Q: The target is an HTH gntR-type domain-containing protein from Alcaligenaceae, and the binder is a 77-residue minibinder. What is this target, and where does the binder sit on it?
Target sequence: MITLPKKKRGLAADIVTELEAEIDNGVLLPGDTLDERALAERFEVSRTPVREALQQLALQGQVQIVPRQGIFVARMSIAELRAMFELLAEMEGACAKLAARRIQDPWRQTMIEAMNACLVHAQSGEISAYGQANADFHEALYQGCCNRYLAEQLRLIRRRTQSYRRNPFQLPGRMLQSAQDHERITQAILSGDEQAAQSAMIDHIAISGKGFAEFVSTLPEQMLASHDLAYPASHRTGTNTHE
Starting binder: SLLEEIIKKGEEAGEENGLDDFEVFQFMMDVIDEIEKKEMKKAKGKDKDDEEKIKKKSDELKEEVVYLFLFNWLLYI

This is the structural model for those sequences.
Amino acid sequence: MITLPKKKRGLAADIVTELEAEIDNGVLLPGDTLDERALAERFEVSRTPVREALQQLALQGQVQIVPRQGIFVARMSIAELRAMFELLAEMEGACAKLAARRIQDPWRQTMIEAMNACLVHAQSGEISAYGQANADFHEALYQGCCNRYLAEQLRLIRRRTQSYRRNPFQLPGRMLQSAQDHERITQAILSGDEQAAQSAMIDHIAISGKGFAEFVSTLPEQMLASHDLAYPASHRTGTNTHE
Amino acid sequence: SLLEEIIKKGEEAGEENGLDDFEVFQFMMDVIDEIEKKEMKKAKGKDKDDEEKIKKKSDELKEEVVYLFLFNWLLYI
Repeated sequence: MITLPKKKRGLAADIVTELEAEIDNGVLLPGDTLDERALAERFEVSRTPVREALQQLALQGQVQIVPRQGIFVARMSIAELRAMFELLAEMEGACAKLAARRIQDPWRQTMIEAMNACLVHAQSGEISAYGQANADFHEALYQGCCNRYLAEQLRLIRRRTQSYRRNPFQLPGRMLQSAQDHERITQAILSGDEQAAQSAMIDHIAISGKGFAEFVSTLPEQMLASHDLAYPASHRTGTNTHE
Repeated sequence: SLLEEIIKKGEEAGEENGLDDFEVFQFMMDVIDEIEKKEMKKAKGKDKDDEEKIKKKSDELKEEVVYLFLFNWLLYI
């Protein structure tokens, strides 16, 4: 009797594939604990292939192995999130600027429909429907900017941040403010005003409160020092020529 | 949990007082500071390990509140 493997891939590779899917679809959320023993029981394997899979996921940056504390689904640090917001604001701004010059039907009409859907869902308080309308709005701009490289990078960032959009702390008026931002962006694009479209989108994306920037300076250095990008505390992406 | 209580207090204060996003954020930070001050008074002069644990817990709560605000911001962009 010959013993042959049932699959071309090893057991660790199968576990990696399944866990990646669960991270991507939000079954496993950033910061969730991963238990080797529970995973071994779930997959009906020894702990060896589980440990190998978790090490592979850690090399890919999808989990974090913290000695004596456990294994966790990776969560971007605050410094990494700040850097990502800075990049996103500039890229989305450039996208809106290009769309103001280039957008045509069907993407122009799709943008208008998504903007209106955002307003309706913001007024009714429908968070899930708002999220879909918001994604539709940005996708219309990615198509309408007519730059495949920019659109591709923006889609990658949106996909990577999707799992973080699941446990909202609702702030008063935040959803309605976002919908009003979409209106300003849309009107700038429809008027062909490149600079207004860019500025409106950057303002929509950027976290620009002085209170937030000041608070970040009070965090313990272990949360900031090794991951902080040495970003100046004064501004995220703006230029100041008044001096 | 303590984090859940701080979130609830922040949401209630924001609704009751018409606070904007950063006012709610600052209120939640102030709540964490007051909790730390109370715990430090109870631990004063007893054990350096206890005081260090109290400060670490406070910093962890503040970090989680920052994440909540960043994730909430992401939800609407």

A: GntR-type proteins are bacterial transcription regulators that pair a DNA-binding domain with a second, regulatory domain. The site lies beyond the DNA-binding part, on helices and loops from three stretches of the chain: roughly Arg75 to Leu88, Ile127 to Ser178, and His204 to Ala230. Much of it is greasy, with Ile78, Leu81, Phe85, Phe169, Phe212, Phe215 and Met223, but arginines such as Arg75, Arg165 and Arg174 break it up. The binder is a bundle of three helices. Its third helix makes most of the contacts, while the first two add a few around Phe169 and Phe215. The structures are computer models, and every shift in binding discussed here is a prediction, not a measurement.

Q: Start with the double mutant p.Glu63Val plus p.Leu75Glu, both on helix 3. Describe its binding consequence.

A: Improvement, by prediction, so both mutations enter the current lead. At the start, the binder's Glu63 lies against the target's Met223; Val63 keeps that contact and adds Ile78. Leu75 touches Arg165, and Glu75 still does. A likely reason is better matching: a greasy side chain among greasy neighbors, and an acid near a base. The two mutations come together, so neither can claim the gain.

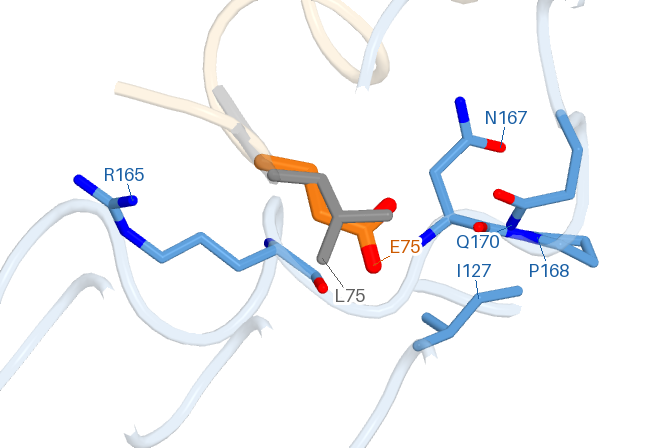
Close-up of p.Leu75Glu, with the old side chain in gray, the new one in orange and target residues including Arg165, Asn167 and Gln170 in blue. Here and below, any dashes link polar atoms that lie close in one sampled model; the text follows the consensus of the predictions, so the two can differ.

Q: What happens to binding if we go with p.Glu75Thr?

A: Nothing much; the prediction is roughly unchanged, and the current lead keeps Glu75. The glutamate rests against the target's Arg165. Threonine gives up the negative charge, but its side chain hydrogen-bonds to the backbone of that same arginine. One polar contact probably stands in for another.

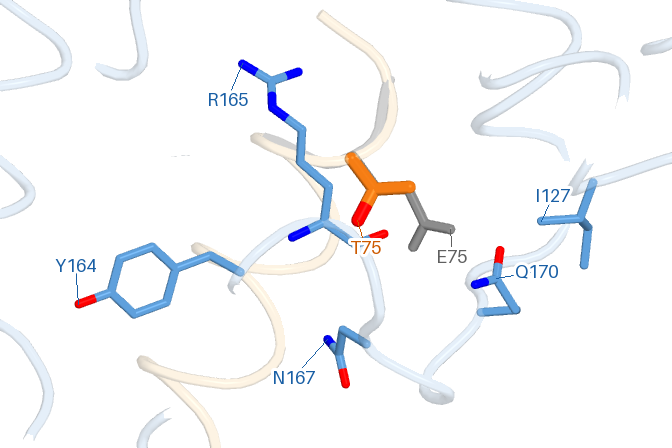
Close-up of p.Glu75Thr, with target residues including Tyr164, Arg165 and Gln170.

Q: Would you keep the p.Tyr67Leu mutant or drop it?

A: Drop it; binding is predicted to suffer. In the current lead, Tyr67, midway along helix 3, hydrogen-bonds to the target's Arg75 and to the backbone of Met76, Ile78 and Ser226, and it also lies against Ser77 and Leu81. Leu67 keeps only the contact with Ile78. Leucine is greasy enough for Ile78, but it has no polar group to replace the tyrosine's hydrogen bonds, which plausibly explains the loss.

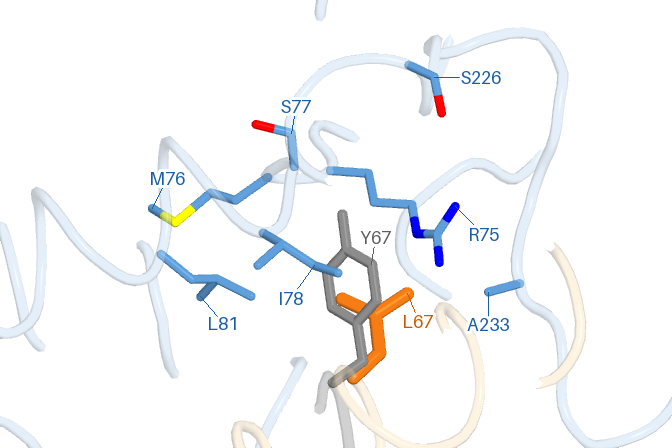
Close-up of p.Tyr67Leu, with target residues including Arg75, Met76, Ile78 and Leu81.

Q: Can you tell me whether p.Val63Ile together with p.Phe69Glu improves or worsens binding to the target?

A: It worsens it, according to the prediction, and the current lead stands. Ile63 holds on to Ile78 and Met223 and also reaches Leu219. Phe69, further along helix 3, touches the target's Leu171, Ile207 and Phe212, whereas Glu69 touches only Phe212. A charged side chain among greasy ones is the likelier culprit, but this mutant doesn't separate the two mutations.

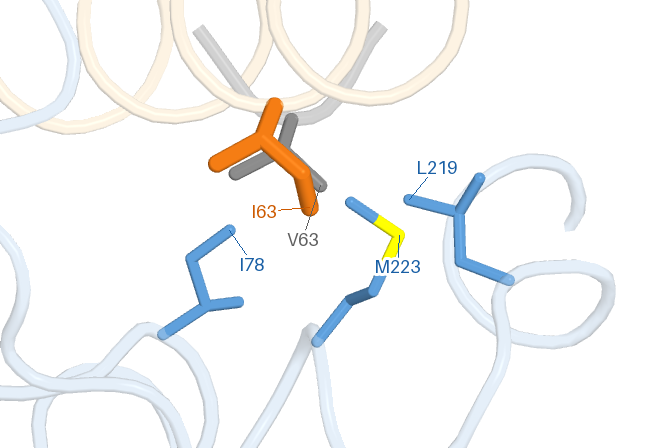
Close-up of p.Val63Ile, with target residues Ile78, Leu219 and Met223.

Q: Would the p.Asn72Tyr mutant bind the target better or worse than the current lead?

A: Better, the model predicts, and Tyr72 joins the current lead. Asn72 sits near the end of helix 3 and touches only the target's Leu171. Tyr72 spreads over Phe169, Gln170, Leu171 and Arg174. The larger, aromatic side chain probably gains by covering more of this mixed surface. As a single mutation, it can take the credit.

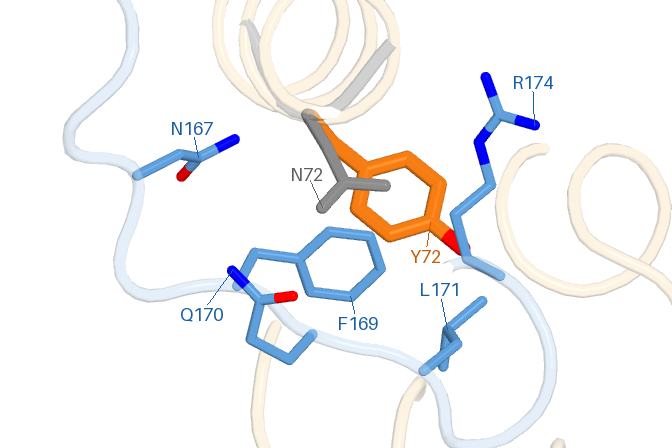
Close-up of p.Asn72Tyr, with target residues including Phe169, Gln170, Leu171 and Arg174.

Q: True or false: the mutant carrying p.Ile7Arg and p.Tyr67His would outperform the current lead in binding the target.

A: False; it is predicted to underperform, and neither mutation is kept. On helix 1, Ile7 makes only slight contact with the target's Phe169, and Arg7 settles against it. His67 still touches Arg75 and Ile78 and hydrogen-bonds to the backbone of Met76, but it loses the hydrogen bond to Arg75 and the contacts with Ser77 and Leu81. Histidine's smaller side chain may simply cover less here, though the paired mutation at position 7 clouds the reading.

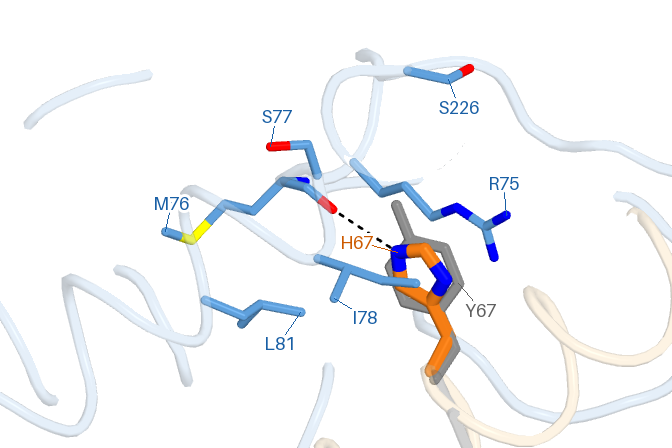
Close-up of p.Tyr67His, with target residues including Arg75, Met76, Ile78 and Leu81.

Q: What is the binding consequence of p.Phe71Thr?

A: None, as far as the prediction can tell, and Phe71 stays in the current lead. This helix 3 phenylalanine touches the target's Leu81, Tyr164 and Asn167. Thr71 loses Leu81, keeps Tyr164 and hydrogen-bonds to Asn167. The new polar contact may offset the lost greasy one.

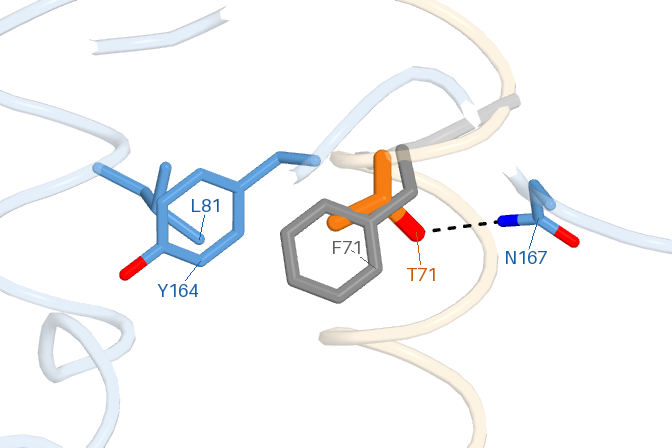
Close-up of p.Phe71Thr, with target residues Leu81, Tyr164 and Asn167.

Q: What happens to binding if we go with p.Glu64Tyr?

A: It is expected to get weaker, so Glu64 stays. On helix 3, Glu64 forms a salt bridge with the target's Arg75 and touches Ala230. Tyr64 loses both and lies against Pro232 instead, and the neighboring Tyr67 also loses its contacts with Arg75. The simplest inference is that an uncharged tyrosine can't replace an acid paired with an arginine.

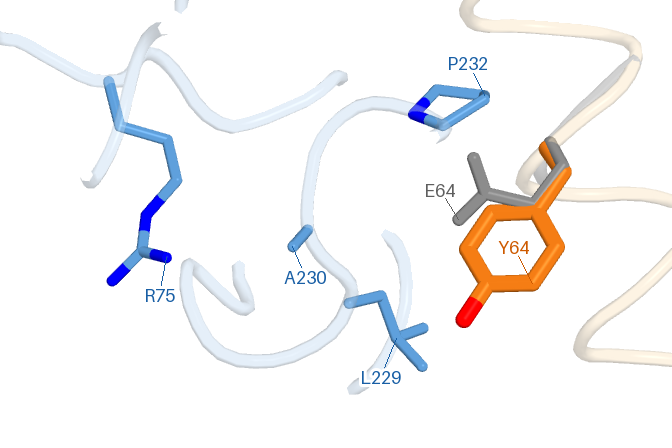
Close-up of p.Glu64Tyr, with target residues Arg75, Leu229, Ala230 and Pro232.

Q: Would you keep the p.Tyr76Leu mutant or drop it?

A: Drop it; the model has binding suffering. Tyr76, at the end of helix 3, touches the target's Tyr130, Gln170, Arg174 and Met175, and hydrogen-bonds to Gln170. Leu76 loses Gln170 but keeps the other three, along with the binder's backbone hydrogen bond to Ser178. The missing polar contact is the visible difference, but the contacts alone don't prove it is the cause.

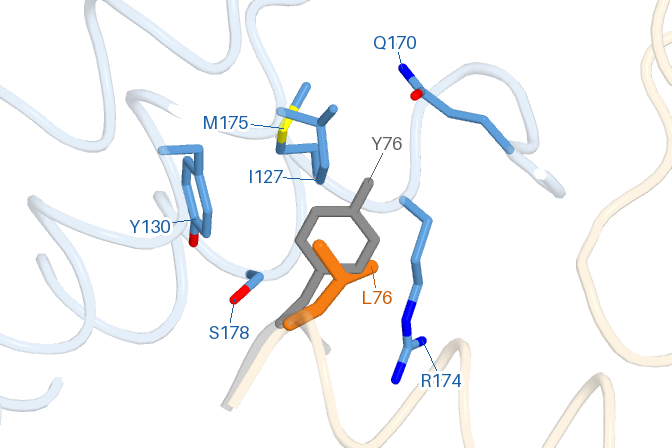
Close-up of p.Tyr76Leu, with target residues including Tyr130, Gln170, Arg174 and Met175.

Q: Can you tell me whether the pair p.Phe25Leu and p.Met29Glu, both on helix 2, improves or worsens binding to the target?

A: Neither; the pair looks neutral in the prediction, and the current lead is unchanged. Leu25 keeps both of Phe25's contacts, Phe212 and Phe215 on the target, and Glu29 still touches Phe215 as Met29 does. Preserved contacts fit a flat result, though opposing effects within the pair can't be excluded.

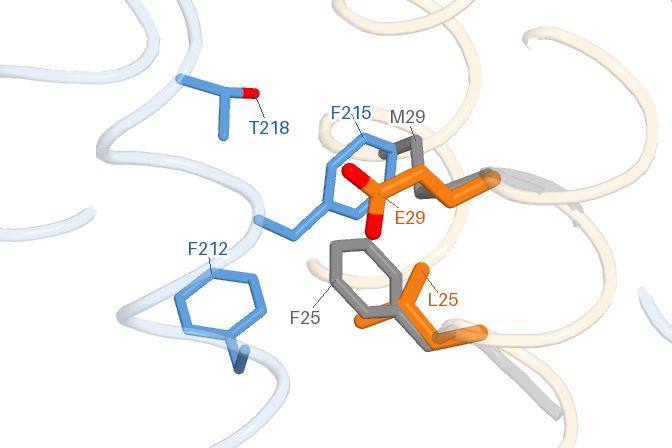
Close-up of p.Phe25Leu and p.Met29Glu, with target residues Phe212, Phe215 and Thr218.

Q: Would the p.Val63Trp mutant bind the target better or worse than the current lead?

A: Much worse, by prediction, so Val63 remains. Trp63 actually touches more of the target, adding Leu219 and Leu224 to Ile78 and Met223. Meanwhile Glu64 loses Ala230, Tyr67 loses its hydrogen bond to Arg75, and Phe69 loses Phe212. Tryptophan is probably too bulky for this spot, costing its neighbors more than it gains.

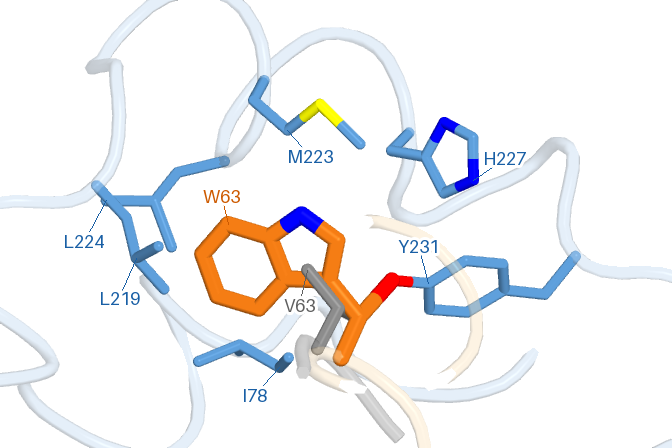
Close-up of p.Val63Trp, with target residues including Ile78, Leu219, Met223 and Leu224.

Q: True or false: the p.Phe22His mutant would outperform the current lead in binding the target.

A: False; the prediction has it underperforming, and Phe22 stays. This helix 2 phenylalanine lies against the target's Ile207, Gly209 and Phe212, while His22 touches only Gly209. Histidine is also aromatic, but it is more polar, which probably suits this greasy patch less well.

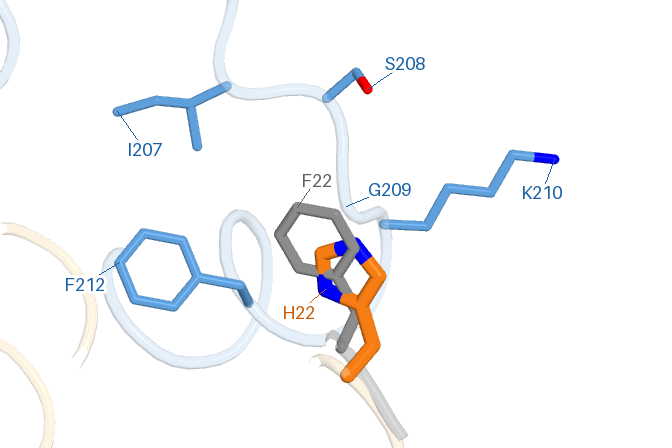
Close-up of p.Phe22His, with target residues including Ile207, Gly209 and Phe212.

Q: Describe the binding consequence of p.Glu23Asp.

A: None, the model suggests, and the current lead keeps Glu23. Neither side chain at this helix 2 position makes a steady contact with the target, and both carry the same negative charge. Little changes, so little is expected to follow.

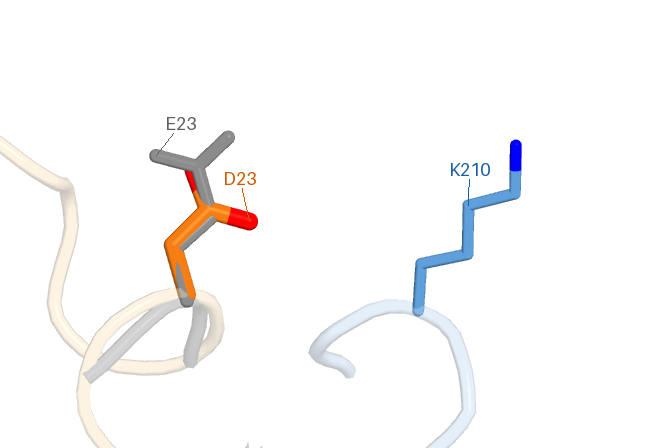
Close-up of p.Glu23Asp, with target residue Lys210.

Q: What happens to binding if we go with p.Tyr67Trp and p.Tyr76Asn together?

A: It gets far weaker in the prediction, and both tyrosines stay. Trp67 still lies against the target's Ser77, Ile78 and Leu81 and picks up Tyr164, Asp228 and Ala230, but it loses Arg75 and the hydrogen bonds to the backbone of Met76 and Ile78. Asn76 keeps only Arg174 and the backbone hydrogen bond to Ser178. Lost polar contacts at 67 and lost coverage at 76 may both contribute, in shares that can't be divided.

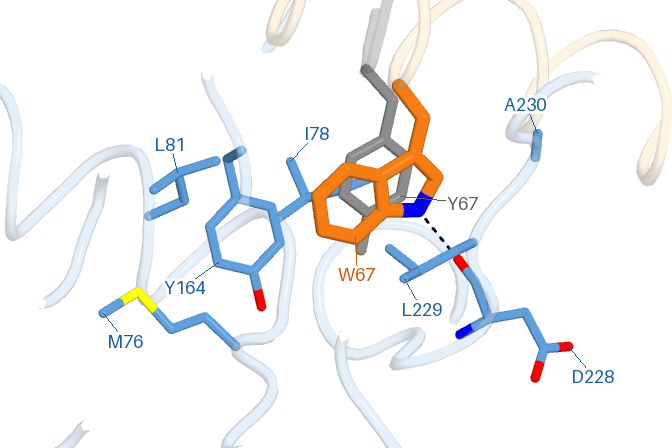
Close-up of p.Tyr67Trp, with target residues including Met76, Ile78, Leu81 and Tyr164.

Q: Would you keep the mutant with p.Tyr67Arg and p.Leu70Ile or drop it?

A: Drop it; binding is predicted to decline. Arg67 retains only Ile78 of Tyr67's contacts on the target, and the neighboring Glu64 loses its salt bridge with Arg75. Ile70 keeps Leu81 and Phe85 but trades Phe212 for Ile207. A positive charge placed near Arg75 is a plausible problem, though the change at 70 may contribute.

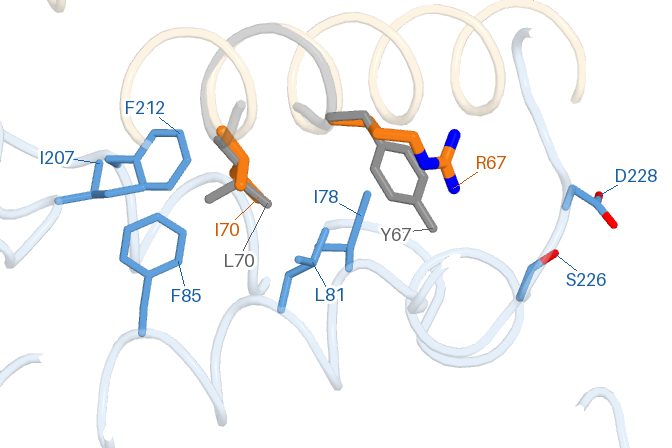
Close-up of p.Tyr67Arg and p.Leu70Ile, with target residues including Ile78, Leu81, Phe85 and Phe212.

Q: Can you tell me whether p.Val65Ile improves or worsens binding to the target?

A: Neither; it looks neutral by prediction, and Val65 stays. This helix 3 position has no steady contact with the target before or after the change. Isoleucine is also greasy and only slightly larger, so a flat result is unsurprising.

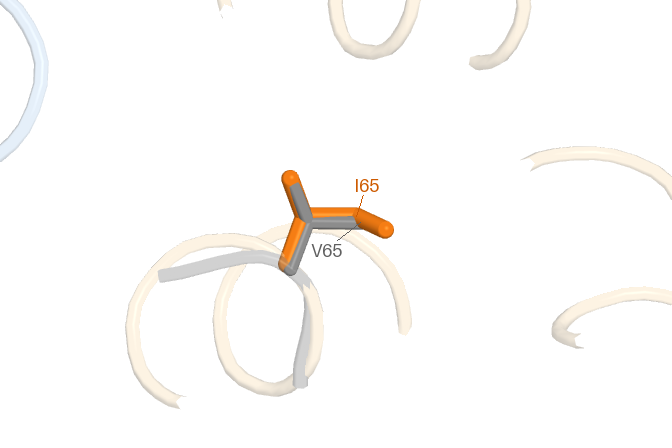
Close-up of p.Val65Ile, where no target residue is close enough to be drawn.

Q: Would the mutant with p.Lys62Thr and p.Tyr76Ala bind the target better or worse than the current lead?

A: Neither; the two are predicted to be about the same, so the current lead is retained. On helix 3, Lys62 touches the target's Phe215 and Leu219, and Thr62 touches Phe215 and Met223. Ala76 keeps only Arg174 and the backbone hydrogen bond to Ser178. That is puzzling, because alanine gives up more than leucine does at this position, yet Leu76 fares worse. Thr62 may compensate, but the contacts don't settle it.

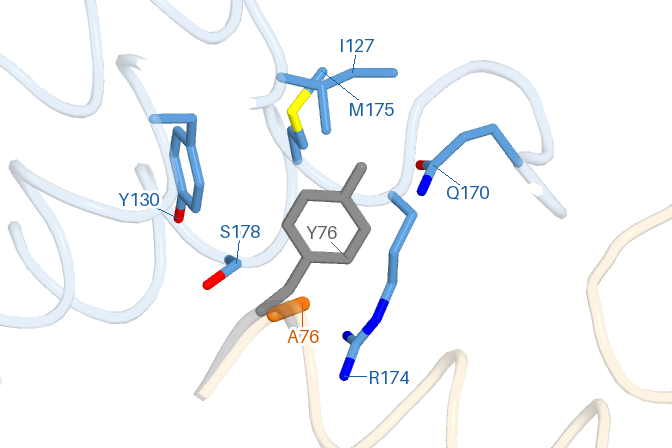
Close-up of p.Tyr76Ala, with target residues including Tyr130, Gln170, Arg174 and Met175.

Q: True or false: the p.Tyr72Glu mutant would outperform the current lead in binding the target.

A: False; it is predicted to underperform, and Tyr72 stays. Glu72 gains a salt bridge with the target's Arg174 and a hydrogen bond to the backbone of Leu171, but it loses Phe169 and Gln170. The new charge pairing apparently doesn't make up for the tyrosine's broad aromatic contact.

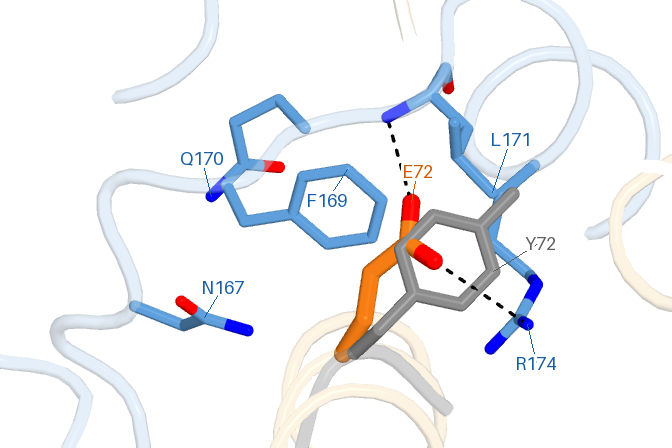
Close-up of p.Tyr72Glu, with target residues including Phe169, Gln170, Leu171 and Arg174.

Q: Which design stands at the end, and what does this target want from a binder?

A: The final lead is the starting binder with p.Glu63Val, p.Leu75Glu and p.Asn72Tyr, and it is predicted to bind better than the start.
Final binder: SLLEEIIKKGEEAGEENGLDDFEVFQFMMDVIDEIEKKEMKKAKGKDKDDEEKIKKKSDELKVEVVYLFLFYWLEYI

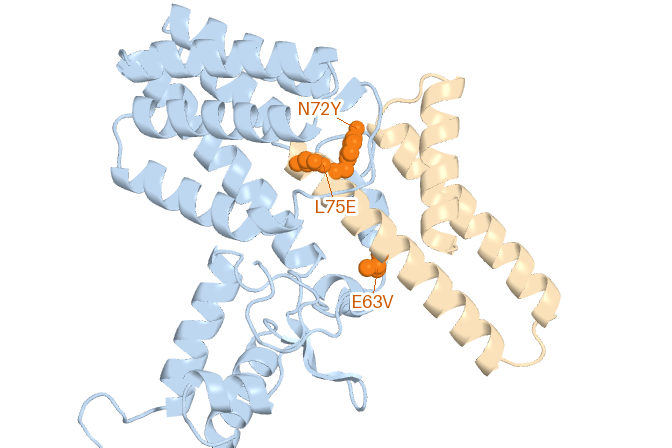
The whole final complex, with the target in pale blue, the binder in pale orange and the side chains that differ from the start as orange spheres.

The predictions favor a third helix that is mostly greasy and aromatic, with polar groups where the target offers partners. Position 67 wants tyrosine, which combines greasy contact with hydrogen bonds around Arg75 and Met76. Leucine alone is worse there, and histidine, tryptophan and arginine all appear in weaker mutants, though each with a second mutation. Position 72 favors tyrosine over both asparagine and glutamate, across Phe169 to Arg174. Position 64 wants an acid facing Arg75, and position 22 wants phenylalanine against Ile207 and Phe212.

Position 63 suits a compact greasy side chain such as valine, and tryptophan is best avoided. Position 69 probably wants to stay greasy, though its only test is a paired one. Position 75 accepts glutamate or threonine near Arg165, and 71 tolerates phenylalanine or threonine. Position 76 remains unclear: leucine hurts, yet alanine paired with a change at 62 does not. Small changes at 23 and 65, away from the target, matter little. Trp73, Leu74 and Ile77 make many of the modelled contacts but are never varied, so keeping them is prudent rather than proven.